# Nanobody substitutions against an AbiEii/AbiGii toxin family protein

The target is a nucleotidyl transferase of the AbiEii/AbiGii toxin family, from leotiomyceta.

Target sequence: MPKSSPITAPLREALVECFRATTRLVRPELRRQLVLVGGAASIAHSSVFYTEDVDVAAPPSVLTDIWERVTAGALNFSLEPDGKIAFDASQGFRVRIDLIEYGKDIIERIHVAEPFYEGSVASMSDLLVFRAVTVVDRGSDGEAADFRWLLSEVARVGQILPGLTSEELEYISEAGRSCLGGLDRLLLFAILSEQNASAL

Starting nanobody, numbered sequentially along its chain: QVQLVESGGGLVQAGGSLRLSCAASGSTFRIYLMGWYRQAPGKQREVVATSAYEGYTNYADSVKGRFTISRDNDKNTVDLQMNNLKPEDTADYYCRAEGVSPFLEKYDYWGQGTQVTVSS

A model of the two together, with the target as the first chain:
């Protein structure tokens, strides 16, 4: 059965607390370099779709600092048996954290990061592109719902997607074919740049 | 897609040593966590040891001091040196890799397994 239930307020608060605690592991001048991505980033943009994990993109040196602080016993952080970092949030959730390198060829697709508390969050337009990939590759109802929500929000605020590679355009096009109805396909077309739209 | 290829299993006397090796091949993403898991007959699969990309390691209590995990980030390989083996270490050993694609998509891969049998 797909997980389509709304996120509860305590869990949403726990995800935010976890992100903020993670940013505070590094020096203040580096905190903006931590970029929230994934489902928790959609939650930061006021999505209601369920998610349990915090995904943080950061440069290699910042990730090393985070690992050093956690292994040194930073309050409420721990290593899980499977080697992942976890945070014990005050609401009683143990939140899992994925640390993703930013700036090498792995995550250079973040074009716009916005302030979010002490750190940053990927823009909805960047998140929409990322979600298109998971919609095509996995196709879950939850991923499709998040994709549709991001599309409607990007369109509502009048944003245009960044310049996309041909590979990204293929993912966007296929995600549109697989999970959008006619009106939503028009919205998708409306947020593409002239060059991107002509490739479709 | 990533494929995990394991090697090094076999039959060994109690007190002996084995070295397991696992290599990730194919379209290689950033693999930020690699590890070894094992499953004995009739038991649940359990974590044995993990190695993060940054070099941090973790071990199950039952293997601490006897097993050593090592990782080569350039080759995306992970080895498990198993010393002072005991009959209770008998299990199928599985390599696991978790990574992220250039599109920030998370992937989780498992190998086919390699059998380790420790006789008394």
């Amino acid at each position: 059965m797909p997980k389509s239930s709304p996120i509860t307020a305590p869990l949403r608060e726990a995800l935010v607390e976890c992100f903020r605690a993670t940013t505070r592991l590094v020096r203040p001048e580096l905190r903006r370099q931590l970029v929230l991505v994934g489902g928790a980033a959609s939650i930061a943009h006021s999505s209601v779709f369920y998610t349990e994990d915090v995904d943080v993109a950061a440069p290699p040196s910042v990730l090393t600092d985070i690992w050093e602080r956690v292994t040194a016993g930073a309050l409420n952080f721990s290593l899980e048996p499977d080697g992942k970092i976890a945070f014990d949030a005050s609401q009683g959730f143990r939140v899992r954290i994925d640390l993703i390198e930013y700036g090498k060829d792995i995550i250079e697709r973040i074009h716009v990061a916005e302030p979010f508390y002490e750190g940053s969050v990927a823009s909805m337009s960047d998140l929409l592109v990322f979600r298109a990939v998971t919609v095509v590759d996995r196709g879950s109802d939850g991923e499709a719902a998040d994709f549709r929500w991001l599309l409607s929000e990007v369109a509502r605020v009048g944003q245009i997607l960044p310049g996309l590679t041909s590979e990204e355009l293929e993912y966007i096009s296929e995600a549109g074919r697989s999970c959008l109805g006619g009106l939503d396909r028009l919205l998708l077309f409306a947020i593409l740049s002239e060059q991107n739209a002509s490739a479709l | 897609q990533v494929q995990l290829v394991e090697s090094g299993g076999g039959l060994v006397q109690a007190g002996g040593s084995l070295r397991l090796s696992c290599a990730a091949s194919g379209s290689t993403f950033r693999i930020y966590l690699m590890g070894w898991y094992r499953q004995a007959p009739g038991k649940q699969r359990e974590v044995v040891a993990t190695s993060a990309y940054e070099g941090y390691t973790n071990y199950a209590d039952s293997v601490k001091g006897r097993f050593t995990i090592s990782r080569d980030n350039d080759k995306n390989t992970v080895d498990l040196q198993m010393n002072n083996l005991k009959p209770e270490d008998t299990a199928d050993y599985y390599c696991r890799a978790e990574g992220v694609s250039p599109f920030l998509e998370k992937y989780d891969y498992w190998g086919q397994g390699t059998q380790v049998t420790v006789s008394s």

All structures and binding effects here are predicted by computation, not measured in a laboratory.

## A52D + Y56N + L104Q

What happens when the binder's CDR2 and CDR3 loops become more polar? Computed binding falls steeply, and the mutant cannot be placed reliably. In the parent sequence, A52 and Y56 rest against target W67, and L104 against target I110 and F130. Polar groups probably suit these greasy surfaces poorly, though no single substitution can be blamed.

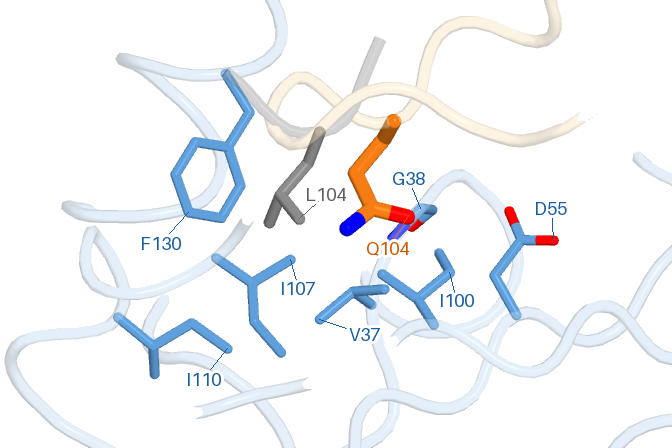
L104Q overlaid on the parent's pose near target I110 and F130, with the old side chain gray, the new one orange and target residues blue. These views use one predicted model apiece and draw its polar contacts as dashes; the text goes by what most predictions agree on, which may be fewer bonds.

## R96L

How does leucine fare at the base of CDR3? It is predicted to be harmful. Binder R96 only grazes target D82, and leucine makes no lasting contact. Even a loosely placed positive charge may be useful near that acid.

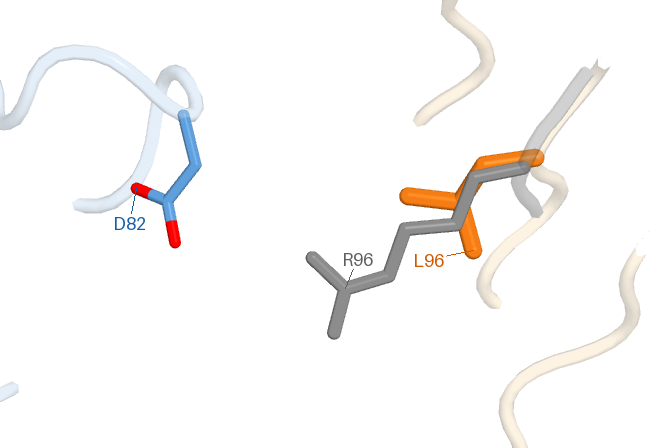
R96L beside target D82.

## F103Y

What does an added hydroxyl do in CDR3? It brings a predicted gain. The ring still lies against target R109, V133, E167 and E168, giving up Y171. Its new hydrogen bond to target E167 plausibly explains the benefit, and F103Y enters the parent sequence.

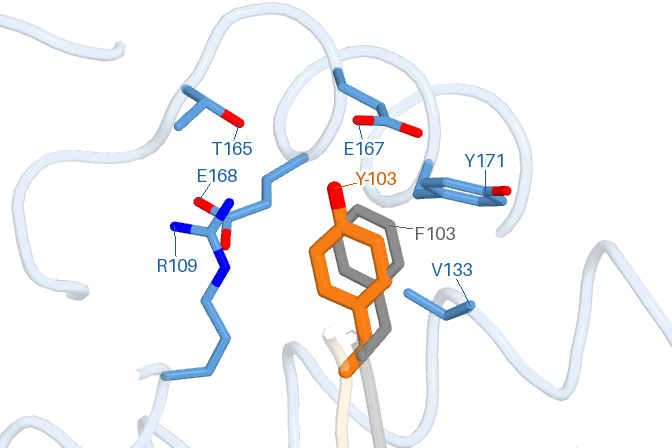
F103Y among target R109, V133, E167, E168 and Y171.

## Y53T + Y56I + N58Y

Suppose CDR2 trades two tyrosines for one farther along: what follows? The mutant comes out far behind in the prediction, with no dependable pose. In the parent, Y56 covers target W67 and T71, N58 hydrogen-bonds to the backbone of target E80, and Y53 makes only glancing contact. Losing aromatic packing may matter, but the effects cannot be separated.

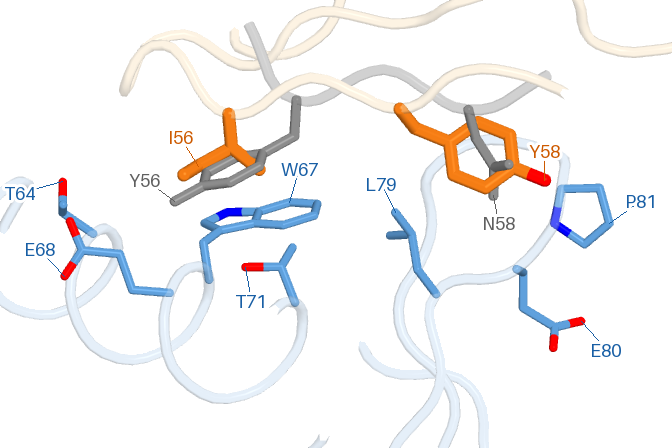
Y56I and N58Y with target W67, T71, E80 and P81.

## A52I + Y56I + Y107H

What about two isoleucines in CDR2 and a histidine in CDR3? The predicted loss is large, and the binder's placement becomes uncertain. The substitutions alter both A52 and Y56, which meet target W67, and remove the Y107 hydroxyl that bonds to target D137. Either site could be responsible.

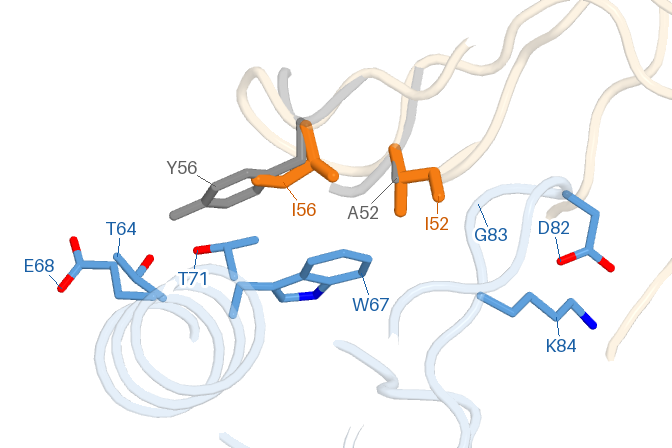
Y56I and A52I overlaid on the parent's pose near target W67, T71 and K84.

## Y56W

How does a larger ring compare at this CDR2 position? Computed binding goes down. Tyrosine touches target W67 and T71, whereas tryptophan keeps only W67, suggesting that shape matters more here than ring area.

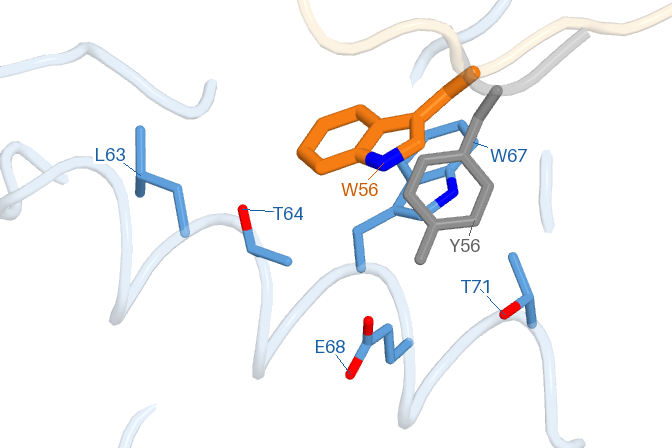
Y56W near target T64, W67 and T71.

## L33S + A52P + Y53T

Where do two smaller side chains and a proline lead? They are predicted to diminish binding greatly, and no trustworthy pose emerges. In the parent, L33 of CDR1 leans on target K84, while A52 and, faintly, Y53 meet target W67. Reduced packing or a proline-distorted CDR2 could explain this.

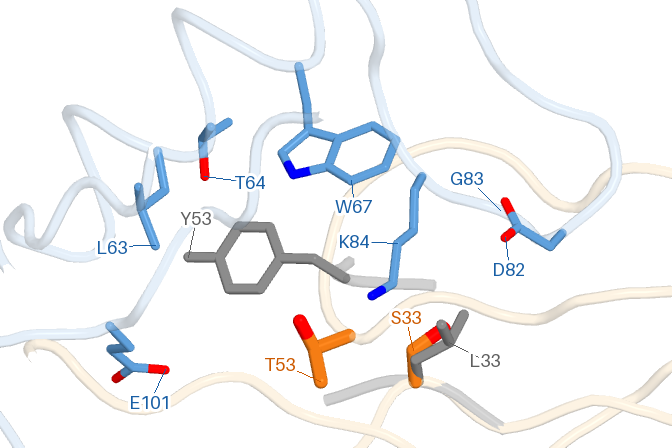
Y53T and L33S overlaid on the parent's pose near target W67, K84 and E101.

## R30P + E98G + Y103R

What comes of rearranging the charges in CDR1 and CDR3? Computed binding drops sharply, leaving the pose unresolved. The parent's salt bridges from R30 to target E101 and from E98 to target K84 can no longer form. Binder R103 might also be repelled by target R109.

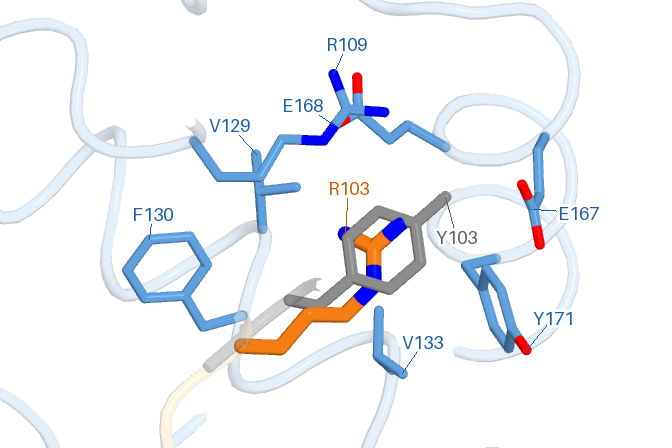
Y103R overlaid on the parent's pose near target R109, V133 and E168.

## P102L

And if leucine replaces the CDR3 proline? The result is a predicted loss. Proline only brushes target I107 and R109, while leucine settles against I100, R109, I110 and F130. However, binder L104 loses target F130, and binder E105 loses target T134. Proline may help by shaping the loop for its neighbours.

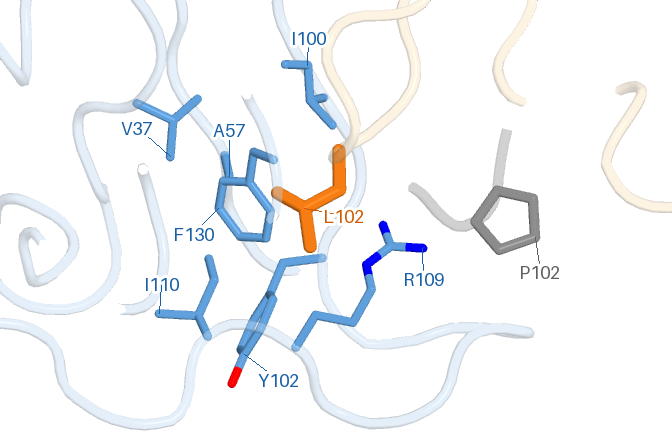
P102L near target I100, I110 and F130, with the parent overlaid on the mutant's pose.

## R30L

What does exchanging charge for hydrophobic bulk do in CDR1? It is predicted to be very harmful. Binder R30 forms a salt bridge with target E101 and lies against I106, but leucine merely skims target I107. The pose moves, and binder K106 loses its backbone hydrogen bond to target R138, so the arginine probably helps position the whole nanobody.

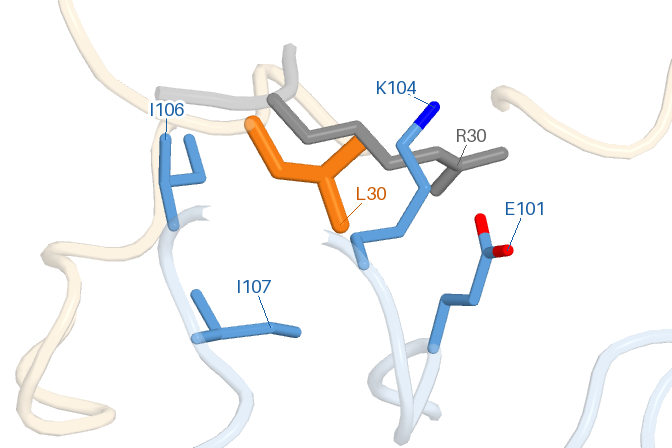
R30L with target E101, K104, I106 and I107.

## F29L + G55T + L104F

How does one substitution in each loop play out? The combination is predicted to boost binding. Binder positions 29 and 55 have no stable target contact before or after. F104 keeps leucine's contacts with target I110 and F130 and also reaches V37, A57, I100 and I107. Binder Y53 gains hydrogen bonds to the backbone of target L99 and E101.

A better-filled hydrophobic pocket is the likeliest explanation, although L104F is not tested alone. All three substitutions join the parent sequence.

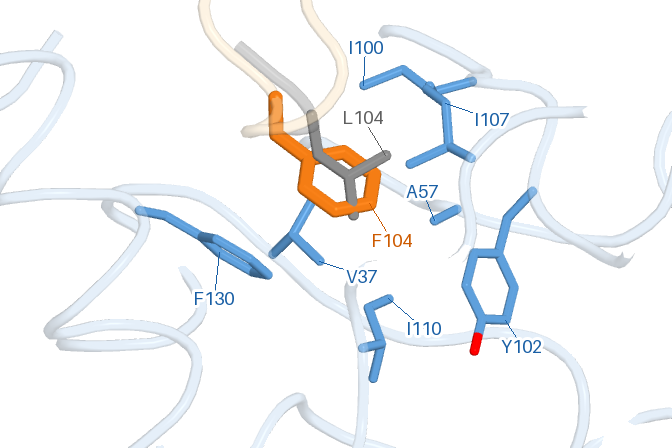
L104F among target V37, A57, I100, I107, I110 and F130.

## A52I + N58L + G99M

What do three more hydrophobic side chains bring? They are predicted to be harmless, leaving binding about level, and are not kept. Binder I52 adds target G83 and K84 to its W67 contact, while M99 makes no steady contact. L58 touches target P81 and G83 but cannot make asparagine's hydrogen bonds to the target backbone. Gains and losses may cancel.

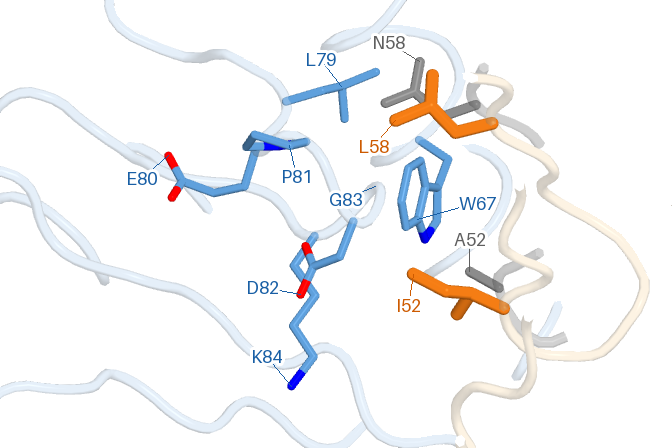
N58L and A52I near target W67, P81, G83 and K84.

## Y32R + T50Q + Y107F

What if three hydroxyl-bearing residues are replaced? This mutant comes out behind in the prediction. R32 lies against target I100 and E101 but lacks tyrosine's hydrogen bond to D98. Q50 gives up threonine's packing on target D82, and F107 cannot bond to target D137. The new packing apparently does not repay these losses at the target's aspartates.

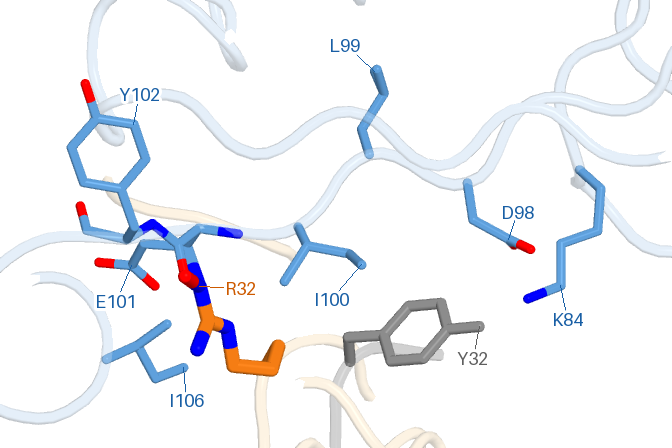
Y32R near target D98, I100 and E101.

## L33Y + Y53F + S101D

How do two aromatic substitutions combine with a new acid? Computed binding goes down. Y33 gains a hydrogen bond to the backbone of target D82, but F53 forfeits those to target L99 and E101. Binder D101 sits near the similarly charged target D137, and binder R30 loses its salt bridge. Any of these costs could contribute.

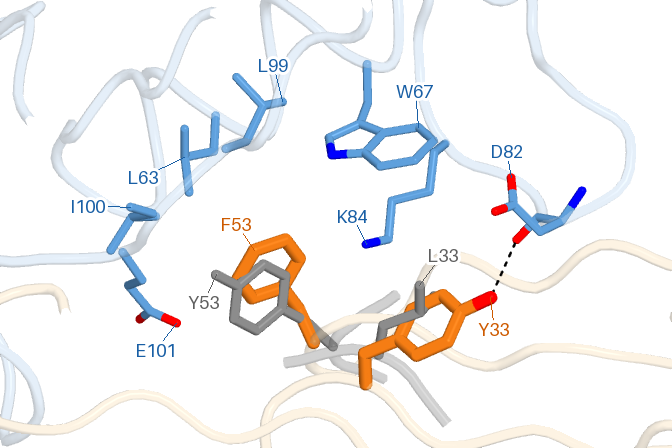
Y53F and L33Y with target D82, K84, L99 and E101.

## A52I + G99M + S101N

What happens when A52I and G99M return alongside S101N? This set is predicted to be helpful and is carried into the parent sequence. I52 reaches target K84 as well as W67, M99 has no lasting contact, and N101 only grazes target I107 and V133. Binder Y32 and T50 gain hydrogen bonds to the backbone of target L99 and D82, respectively.

Unlike the earlier mutant with this pair, this one has N101 and retains N58. Either difference could account for the gain.

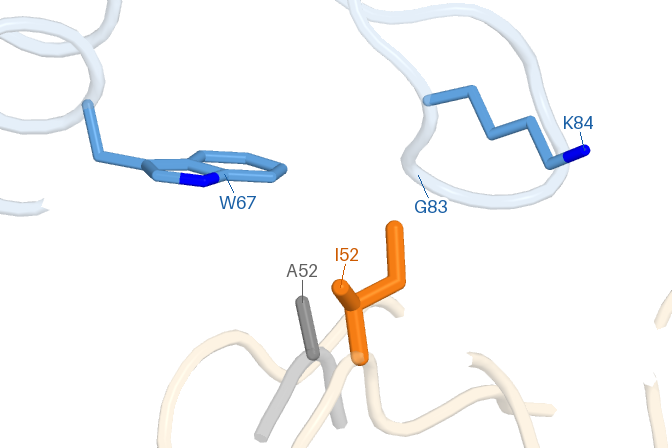
A52I beside target W67, G83 and K84.

## N58Y + Y103D + Y107F

How does an acid at binder position 103 fare alongside two aromatic substitutions? The prediction puts the mutant far behind. D103 forms a salt bridge with target R131 and a hydrogen bond with T134, but abandons R109, V133 and E168. Y58 and F107 still touch the target, yet lose the hydrogen bonds to its P81 backbone and D137. A new salt bridge does not guarantee a net gain.

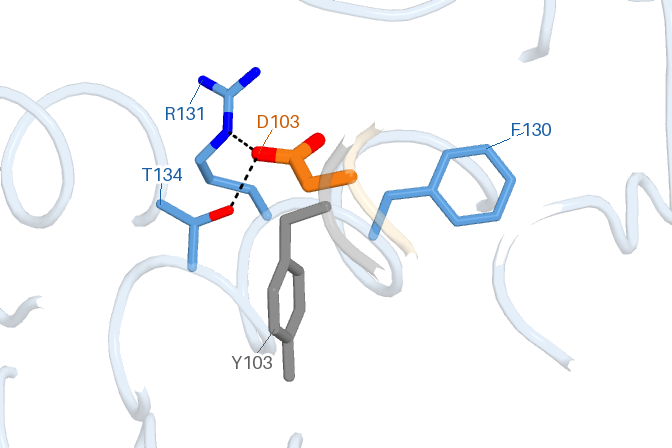
Y103D near target F130, R131 and T134, with the parent overlaid on the mutant's pose.

## R30D + Y56K + Y107F

What follows from reversing a CDR1 charge while replacing two tyrosines? Computed binding declines greatly. In the parent, R30 pairs with target E101, Y56 engages target T64 and W67, and Y107 bonds to target D137. None of the replacements holds a steady contact, and the binder changes position. Repulsion between D30 and target E101 may contribute.

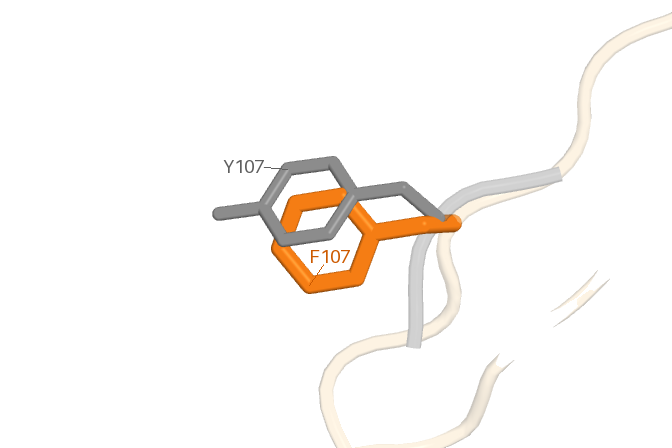
Y107F, with the parent overlaid on the mutant's pose and no target residue near enough to draw.

## F29L + A52I + G55T + G99M + S101N + F103Y + L104F

The best design carries these seven substitutions. It comes out far ahead of the start in the prediction, with a confidently modelled interface.

Final sequence: QVQLVESGGGLVQAGGSLRLSCAASGSTLRIYLMGWYRQAPGKQREVVATSIYETYTNYADSVKGRFTISRDNDKNTVDLQMNNLKPEDTADYYCRAEMVNPYFEKYDYWGQGTQVTVSS

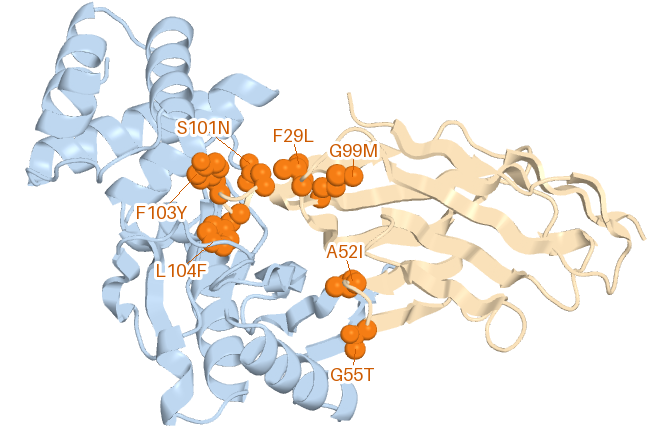
The final complex, with the target pale blue, the binder pale orange and the substituted side chains as orange spheres.

So what does this target want from a binder? In CDR3, the predictions favor a large hydrophobic side chain at 104, with phenylalanine filling the pocket around target I100, I110 and F130. They prefer tyrosine at 103, where it both packs and hydrogen-bonds to a target glutamate (E168 in the final model), and proline over leucine at 102.

They also favor complementary charges, most clearly binder R30 against target E101, and R96 near target D82. The final model has further salt bridges from binder E98 to target K84, binder E105 to target R131 and R138, and binder K106 to target D55 and D98, though none is tested alone.

Around target W67, the favored design places isoleucine at binder position 52 and tyrosine at 56. Binder Y32, T50, Y53, N58 and Y107 supply hydrogen bonds to the target's backbone and aspartates, although the evidence for them comes from combined substitutions.

The predictions argue against removing the arginines at 30 and 96 or enlarging Y56, and, less directly, against putting charge at 103, making 104 polar or trading hydrogen bonds for extra bulk.